Sequential changes to a two-helix binder against a HigA family antidote protein

The target was a HigA family addiction module antidote protein from an unclassified Synechococcus, and the chain used may be only one domain of it. Proteins of this family are the antitoxin halves of bacterial toxin–antitoxin pairs.

Target sequence: MTRAANQESRINAIVKGRRAITADTDLRLCRFFGFSEGFWLRMQTSHDLKLAKQALANVLPAIEPLQST

The site combined greasy and charged surface. Leu29, Phe32, Phe33, Phe39, Trp40 and Met43 lay in target helices, with Ile21 and Phe35 in loops. Around them stood the basic residues Arg10, Arg18, Arg19, Arg28 and Lys50, together with Thr25, Gln44 and His47.

The binder was an 80-residue protein that met this site with two helices.

Starting design: NEEEEEEAIEIALDLLEDTKAVVDLAEDVLEDLMEEASEAAKSKNSEGASRLRRMAADLRENYEKATSFIQKVEAAASSD

Structure prediction before any mutation:
């Protein structure tokens, strides 16, 4: 019903158990292992987005896109 | 030398939990990429399937580096 409650439910379904990767963690690990900066953040974003799309399958169609053309 | 080894171990332990977190993420993302590549191949989207397989290969390489690091740190801790 409320947007805050709905968003919190989505986040809980996606980030169950806490291991969110922070920018601090990404930079330290990428420096240490020699990966490109942001590698882990990009992976986390891709995964979180996939899970969120699945969780929001009934919600997103109800949101009308903003017509800006 | 012994001072350099102690610093390396300390850095490794500080990074261990963060490394485990990204390994956990990598396992989920690898599964996603392989599934998406299979779906692309079934849809005759060979370019999409190839891109997804290359992304998975890059991730797997980084995943193996990270898991190898975890194994080395844990082996050192248990032997000492």
């Amino acid at each position: 019903m409320t947007r805050a409650a709905n968003q919190e439910s989505r986040i809980n379904a996606i980030v169950k158990g806490r291991r969110a990767i922070t920018a601090d963690t990404d930079l330290r690990l990428c420096r240490f292992f020699g990966f490109s900066e942001g590698f882990w953040l990009r992976m986390q974003t891709s995964h979180d987005l996939k899970l969120a799309k699945q969780a929001l399958a009934n919600v997103l169609p109800a949101i009308e896109p903003l017509q800006s053309t | 030398n012994e001072e350099e080894e102690e610093e390396a171990i300390e850095i490794a332990l500080d990074l261990l939990e963060d490394t485990k977190a990204v390994v956990d993420l990598a396992e989920d993302v690898l599964e996603d990429l392989m599934e998406e590549a299979s779906e692309a191949a079934k849809s005759k989207n060979s370019e999409g399937a190839s891109r997804l397989r290359r992304m998975a290969a890059d991730l797997r390489e980084n995943y193996e580096k990270a898991t190898s690091f975890i194994q080395k740190v844990e082996a050192a801790a248990s032997s000492d």

In the starting design, helix 1 supplied Leu15, Val22, Leu25 and Val29 to the greasy surface and several acids to the basic residues, while helix 2 added Leu59, Asn62, Lys65 and Phe69. Every structure and every verdict on binding below was computed, not measured. Each mutant was compared with the incumbent, the best design so far, which at first was the starting design.

The first mutant carried three changes in helix 1: Thr19Leu, Ala21Trp and Leu25Thr. Its predicted affinity was flagged as down, and plainly so. Leu19 still touched the target's Phe33 and added Leu29, and Trp21 lay against Arg18 and Arg19, with a side-chain hydrogen bond to the backbone of Arg19. Thr25, however, held none of Leu25's contacts with Met43, Gln44 and His47. A small polar side chain was probably a poor replacement there, though the changes were not separated. The incumbent stayed.

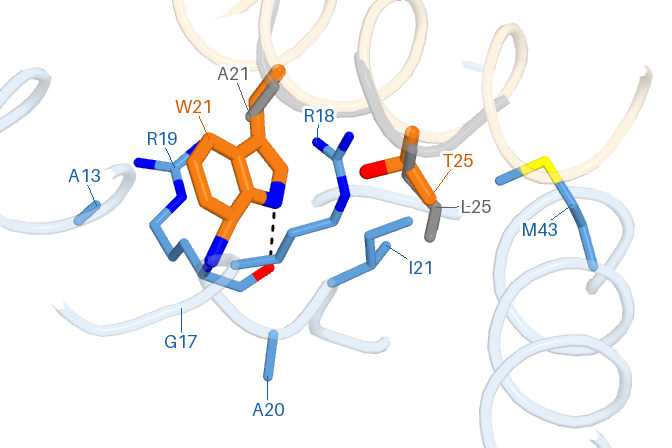
Close-up of Leu25Thr and Ala21Trp near target residues Arg18, Arg19 and Met43, with the old side chains gray, the new ones orange and the target's residues blue. Each close-up shows one of several predicted models, with close polar atoms joined by dashes; only those that persist from model to model count as bonds in the text.

The next mutant combined Leu15Ser and Glu35Leu, both in helix 1. The pair seemed to hurt predicted binding badly, and the incumbent was kept. Leu15 had rested on the target's Leu29 and Phe32, and Glu35 had formed a salt bridge with Lys50. The mutant's modelled pose was too uncertain for its new contacts to be read. One change removed greasy bulk and the other a negative charge, so either loss may have contributed.

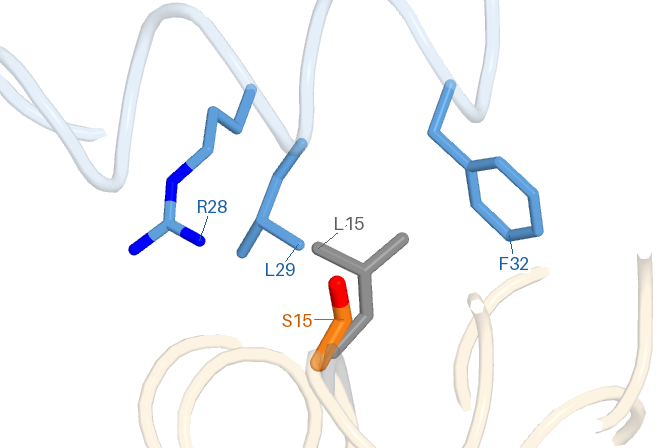
Close-up of Leu15Ser with target residues Arg28, Leu29 and Phe32.

Leu25His and Val29Ile in helix 1 were then joined with Leu59Met in helix 2. The binder bearing them was predicted to stick to the target far worse than the incumbent, which remained in place. Leu25 had packed against Met43, Gln44 and His47, Val29 against Met43 and His47, and Leu59 against Phe39, Trp40 and Met43. No reliable pose came with the mutant. Histidine is more polar than leucine and may have suited the Met43 surface less well, but the trial could not isolate it.

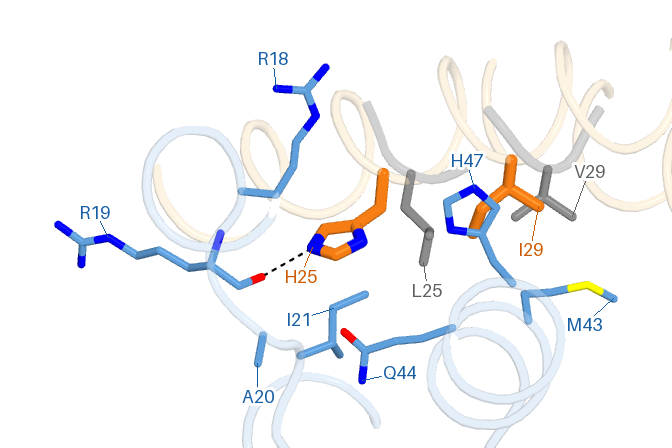
Close-up of Leu25His and Val29Ile with target residues including Met43, Gln44 and His47.

The mutant to consider next paired Val22Phe with Glu36Phe, again in helix 1. It was predicted to bind the target much less well, and the incumbent did not change. Val22 had sat against Ile21, Leu29 and Trp40 of the target, while Glu36 had made a salt bridge with Lys50. The mutant's placement could not be trusted. Phenylalanine is much larger than valine and may have been too big for position 22; at position 36 it also removed a charge that had faced a lysine.

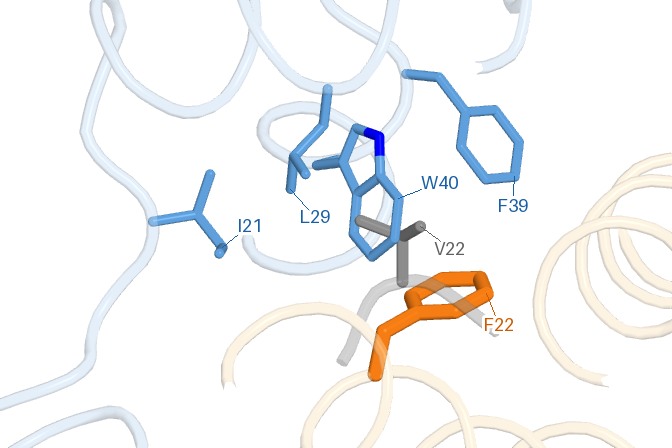
Close-up of Val22Phe with target residues Ile21, Leu29, Phe39 and Trp40.

Asp18Thr and Glu35Arg were tested together in helix 1. There was reason to expect weaker binding from this mutant, by a plain margin, so the incumbent stood. Thr18 kept the contacts with the target's Thr25 and Leu29 but lost the salt bridge with Arg28. Arg35 lost the one with Lys50 and found no steady partner. Replacing an acid with a base opposite a lysine was probably unfavorable, although the share of each change was unknown.

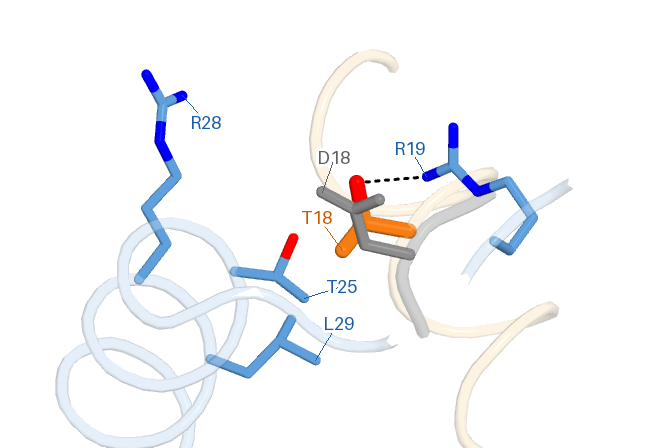
Close-up of Asp18Thr with target residues Arg19, Thr25, Arg28 and Leu29.

Three further helix 1 changes followed: Asp14Ile, Val22Ala and Glu36Asp. The binder carrying them outperformed the incumbent in predicted binding, plainly, and replaced it. Asp14 had touched nothing steadily, whereas Ile14 lay against the target's Arg28. Ala22 kept only Trp40 of Val22's three contacts, and Asp36 preserved the salt bridge with Lys50. Asp18 also gained a hydrogen bond to Thr25. Removing an acid that had no partner in favor of a side chain with a contact may have helped, but the gain belonged to the set.

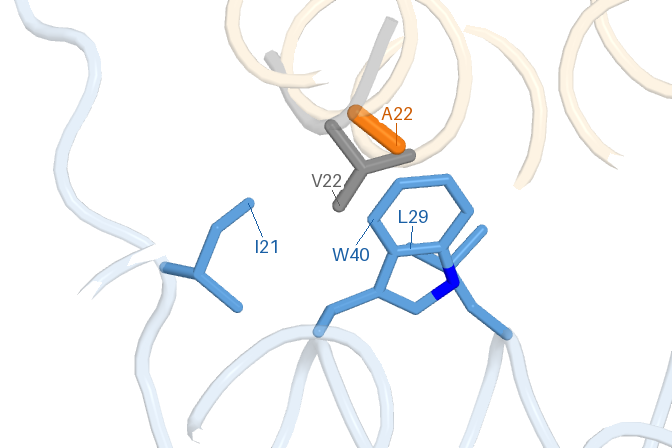
Close-up of Val22Ala with target residues Ile21, Leu29 and Trp40.

On this new incumbent, Thr19Arg in helix 1 was combined with Asn62Tyr in helix 2. Predicted affinity was flagged as sharply down, and the mutant was set aside. Thr19 had touched the target's Phe33, while Arg19 touched Phe32 instead. Tyr62 kept Asn62's contact with Phe35 and added Phe33. Elsewhere, Leu15 lost Phe32 and Leu25 lost Met43. The contacts at the two changed positions did not explain so large a fall; the added positive charge near a basic site may have been one cost.

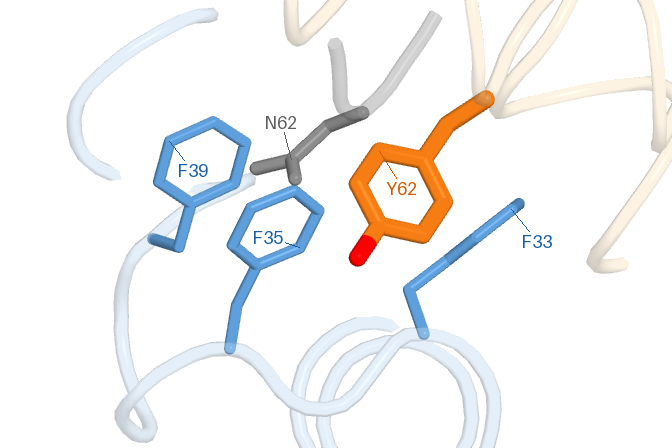
Close-up of Asn62Tyr with target residues Phe33, Phe35 and Phe39.

Ala22Leu, Leu25Ala and Asp36Ser were then made in helix 1. Together they seemed to hurt predicted binding severely, and the incumbent was retained. Before the changes, Ala22 had met Trp40, Leu25 had met Met43 and Gln44, and Asp36 had bridged to Lys50. The mutant gave no dependable pose. The likely problems were of size and charge: more bulk at 22, less at 25 and no acid at 36, with no way to rank them.

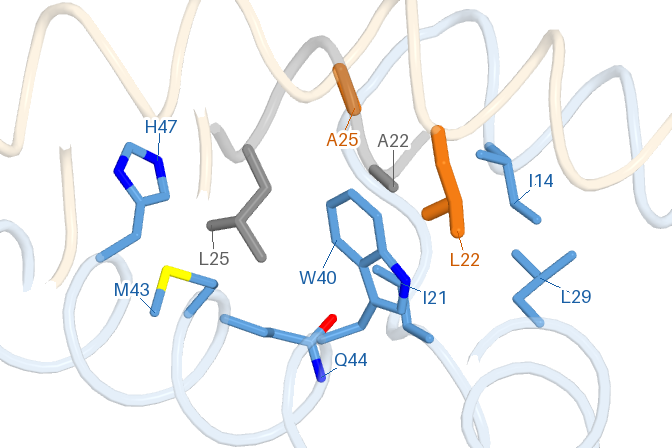
Close-up of Ala22Leu and Leu25Ala with target residues including Leu29, Trp40, Met43 and Gln44.

The following mutant held Leu15Gly, Asp18Asn and Asp32Arg, all in helix 1. It was predicted to hold the target far less well than the incumbent, which went forward unchanged. Leu15 had packed on Arg28 and Phe32. Asp18 had joined a salt bridge with Arg28 and a hydrogen bond to Thr25, and Asp32 had hydrogen-bonded to His47 and lain against Lys50. The new arrangement was unclear. Losing a greasy side chain at 15 and placing a positive charge near Lys50 were both plausible causes.

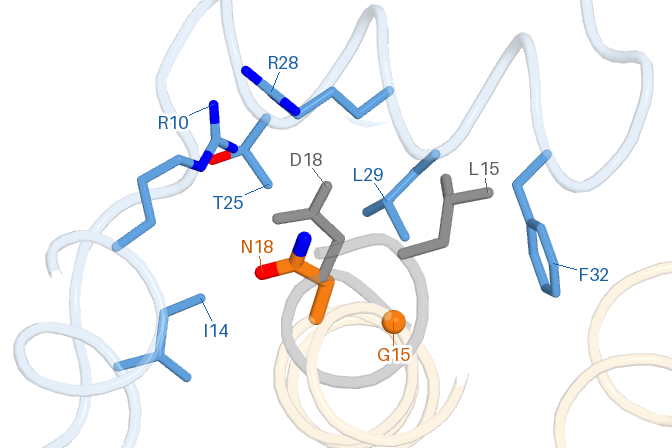
Close-up of Asp18Asn and Leu15Gly with target residues including Thr25, Arg28, Leu29 and Phe32.

Asp28Leu in helix 1 and Lys65Met in helix 2 came next. The pair was predicted to help binding to the target, plainly, and the mutant became the incumbent. Asp28 had touched only His47; Leu28 touched both His47 and Arg18. Met65 held the same contact with Phe33 that Lys65 had made. Both changes exchanged a charged side chain for a greasy one, which probably suited these contacts better, though the pair was judged only as a whole.

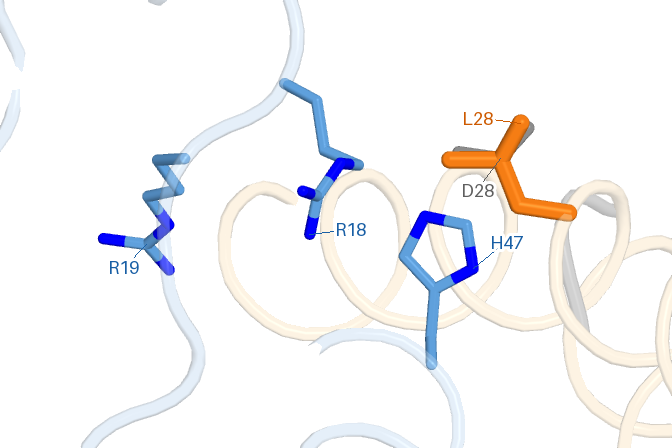
Close-up of Asp28Leu with target residues Arg18, Arg19 and His47.

Glu17Asp in helix 1 was next combined with Asn62Ile and Ala66Leu in helix 2. There was reason to expect plainly stronger binding, and this mutant took over as the incumbent. Asp17 kept the backbone hydrogen bond to the target's Arg19 and added a salt bridge with it. Ile62 held Asn62's contacts with Phe35, Phe39 and Trp40, while Leu66 packed on Phe33 and Trp40, where Ala66 had made only marginal contact with Phe33. More greasy surface against aromatic residues was a likely benefit, although Leu59 lost its contacts with Phe39 and Trp40.

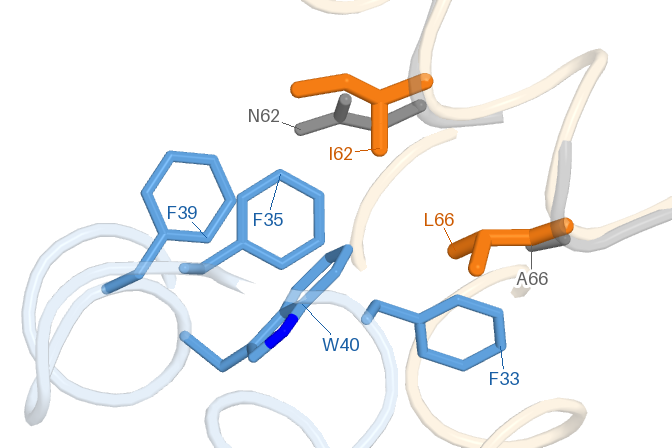
Close-up of Asn62Ile and Ala66Leu with target residues Phe33, Phe35, Phe39 and Trp40.

Ile14Met and Glu31Thr, both in helix 1, were tried on that design. The resulting binder about matched the incumbent in predicted binding, so it was not adopted. Met14 lost Ile14's contact with the target's Arg28, and Thr31 lost both the packing and the salt bridge that Glu31 had made with Arg10. The contacts did not show why these losses carried so little cost; the two positions may simply have contributed little.

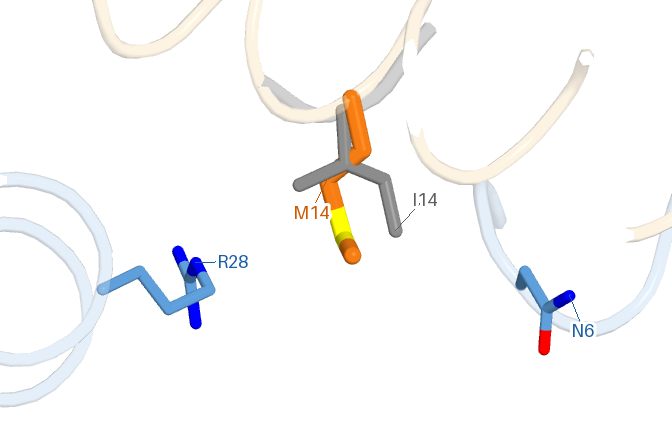
Close-up of Ile14Met with target residues Asn6 and Arg28.

Another helix 1 set comprised Leu15Tyr, Ala22Glu and Leu25Met. Its predicted affinity was flagged as far down, and the incumbent held. Leu15 had packed on Arg28 and Phe32, Ala22 on Trp40, and Leu25 on Trp40, Met43 and Gln44. The mutant's pose was not reliable enough to describe. Glutamate brought both bulk and charge to a place where alanine had faced a tryptophan, a probable but unisolated fault.

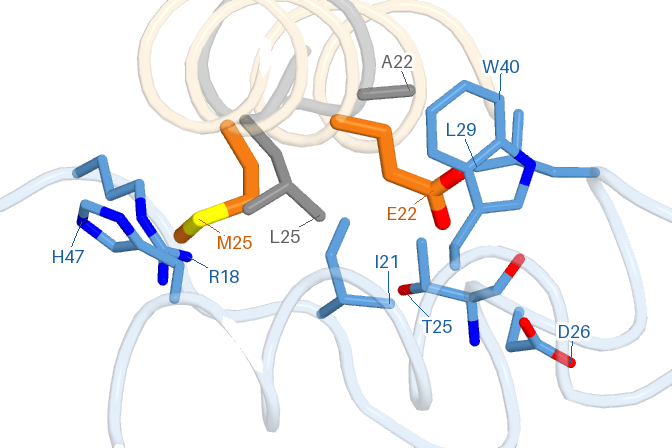
Close-up of Leu25Met and Ala22Glu with target residues including Ile21, Leu29, Trp40 and His47.

Asp18Ser in helix 1 and Phe69Trp in helix 2 were paired next. Together they seemed to do almost nothing to predicted binding, and the incumbent was kept. Asp18 had formed salt bridges with the target's Arg19 and Arg28 and a hydrogen bond to Thr25; Ser18 retained only packing on Leu29. Trp69 stayed on Phe32 and Phe33, as one aromatic side chain replacing another. The neighboring Asp17 still bridged to Arg19, which may have softened the loss of charge at 18.

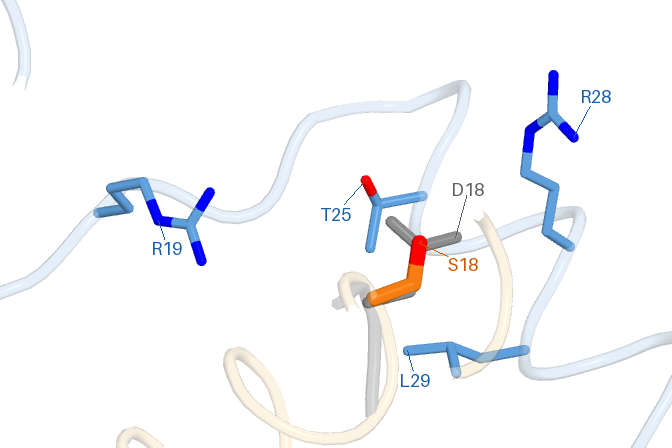
Close-up of Asp18Ser with target residues Arg19, Thr25, Arg28 and Leu29.

The next mutant joined Leu28Pro and Val29Leu in helix 1 with Ile62Met in helix 2. It was predicted to stick to the target far worse than the incumbent, which was retained. Pro28 kept His47 but lost Arg18, Leu29 still packed on Met43, and Met62 lost Trp40 while keeping Phe35 and Phe39. The hydrogen bond from Asp32 to His47 and the salt bridge from Glu35 to Lys50 also disappeared. Proline fits poorly within a helix, so it was a likely contributor.

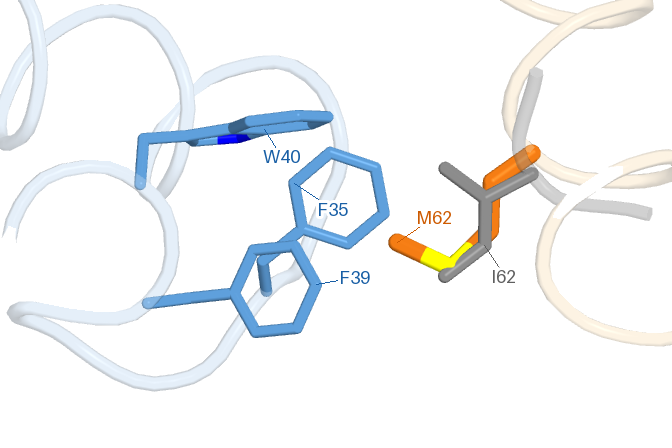
Close-up of Ile62Met with target residues Phe35, Phe39 and Trp40.

Leu25Ile and Glu35Pro in helix 1 formed the following pair. The combination was predicted to weaken binding to the target, plainly, and the incumbent remained. Ile25 kept Met43 and Gln44 and exchanged Trp40 for Arg18. Pro35 had no steady contact, so the salt bridge with Lys50 was gone. The loss of that negative charge offered the simplest explanation, but the change at 25 could not be excluded.

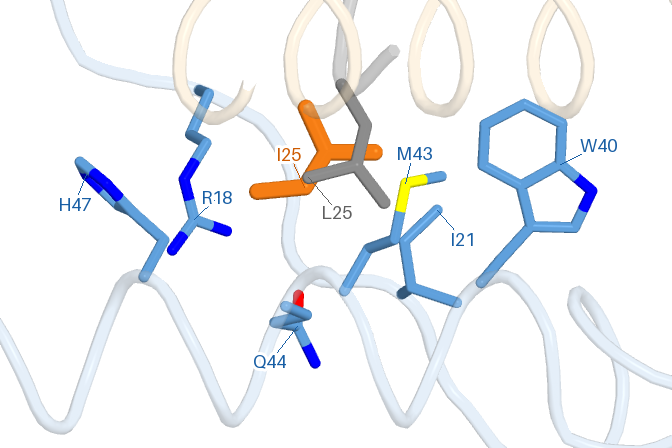
Close-up of Leu25Ile with target residues including Arg18, Trp40, Met43 and Gln44.

Asp18Asn in helix 1 was also combined with Leu59Asp in helix 2. There was reason to expect binding neither stronger nor weaker than the incumbent's, and no replacement was made. Asn18 kept the hydrogen bond to Thr25 and the packing on Thr25 and Leu29 but lost the salt bridges with Arg19 and Arg28. Asp59 only grazed Met43, where Leu59 had packed. Leu59 had already been making just that one contact, which may be why its loss mattered little.

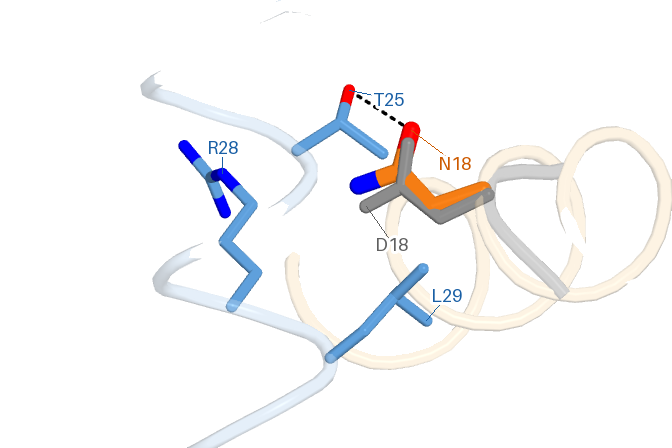
Close-up of Asp18Asn with target residues Thr25, Arg28 and Leu29.

The best design overall was therefore the mutant that had introduced Glu17Asp, Asn62Ile and Ala66Leu. It also carried Asp14Ile, Val22Ala, Asp28Leu, Glu36Asp and Lys65Met, and was predicted to bind far better than the starting design.

Final design: NEEEEEEAIEIALILLDDTKAAVDLAELVLEDLMEDASEAAKSKNSEGASRLRRMAADLREIYEMLTSFIQKVEAAASSD

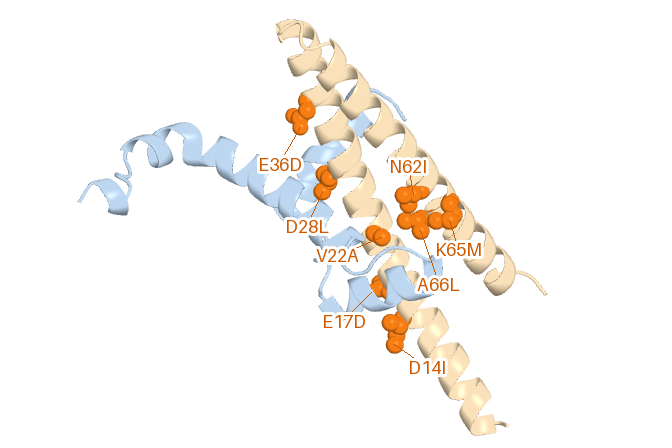
The whole final complex, with the target pale blue, the binder pale orange and the side chains that differ from the start shown as orange spheres.

Taken together, the predictions favored a binder that set a greasy face against the target's aromatic surface and acids against its basic rim. In helix 1, leucine was favored at 15, facing Arg28 and Phe32, and at 25, facing Trp40, Met43 and Gln44; every replacement tried at either position came in a losing mutant, though never alone. Position 22, against Trp40, appeared to want a small side chain: alanine was carried forward, while phenylalanine, leucine and glutamate all appeared in much weaker mutants. Leucine suited 28, and proline there was best avoided. In helix 2, isoleucine at 62, methionine at 65 and leucine at 66 offered greasy contact to Phe33, Phe35, Phe39 and Trp40, and an aromatic side chain at 69 met Phe32 and Phe33.

Near Lys50, the predictions favored keeping acids at 35 and 36, and probably at 32; greasy, basic or uncharged replacements there always accompanied a loss. Aspartate at 17 paired well with Arg19. Positions 14, 18, 31 and 59 looked more forgiving in the later design, even where salt bridges or packing vanished. Because changes were always made in groups, these remain leanings rather than settled rules, and single changes would be needed to test them.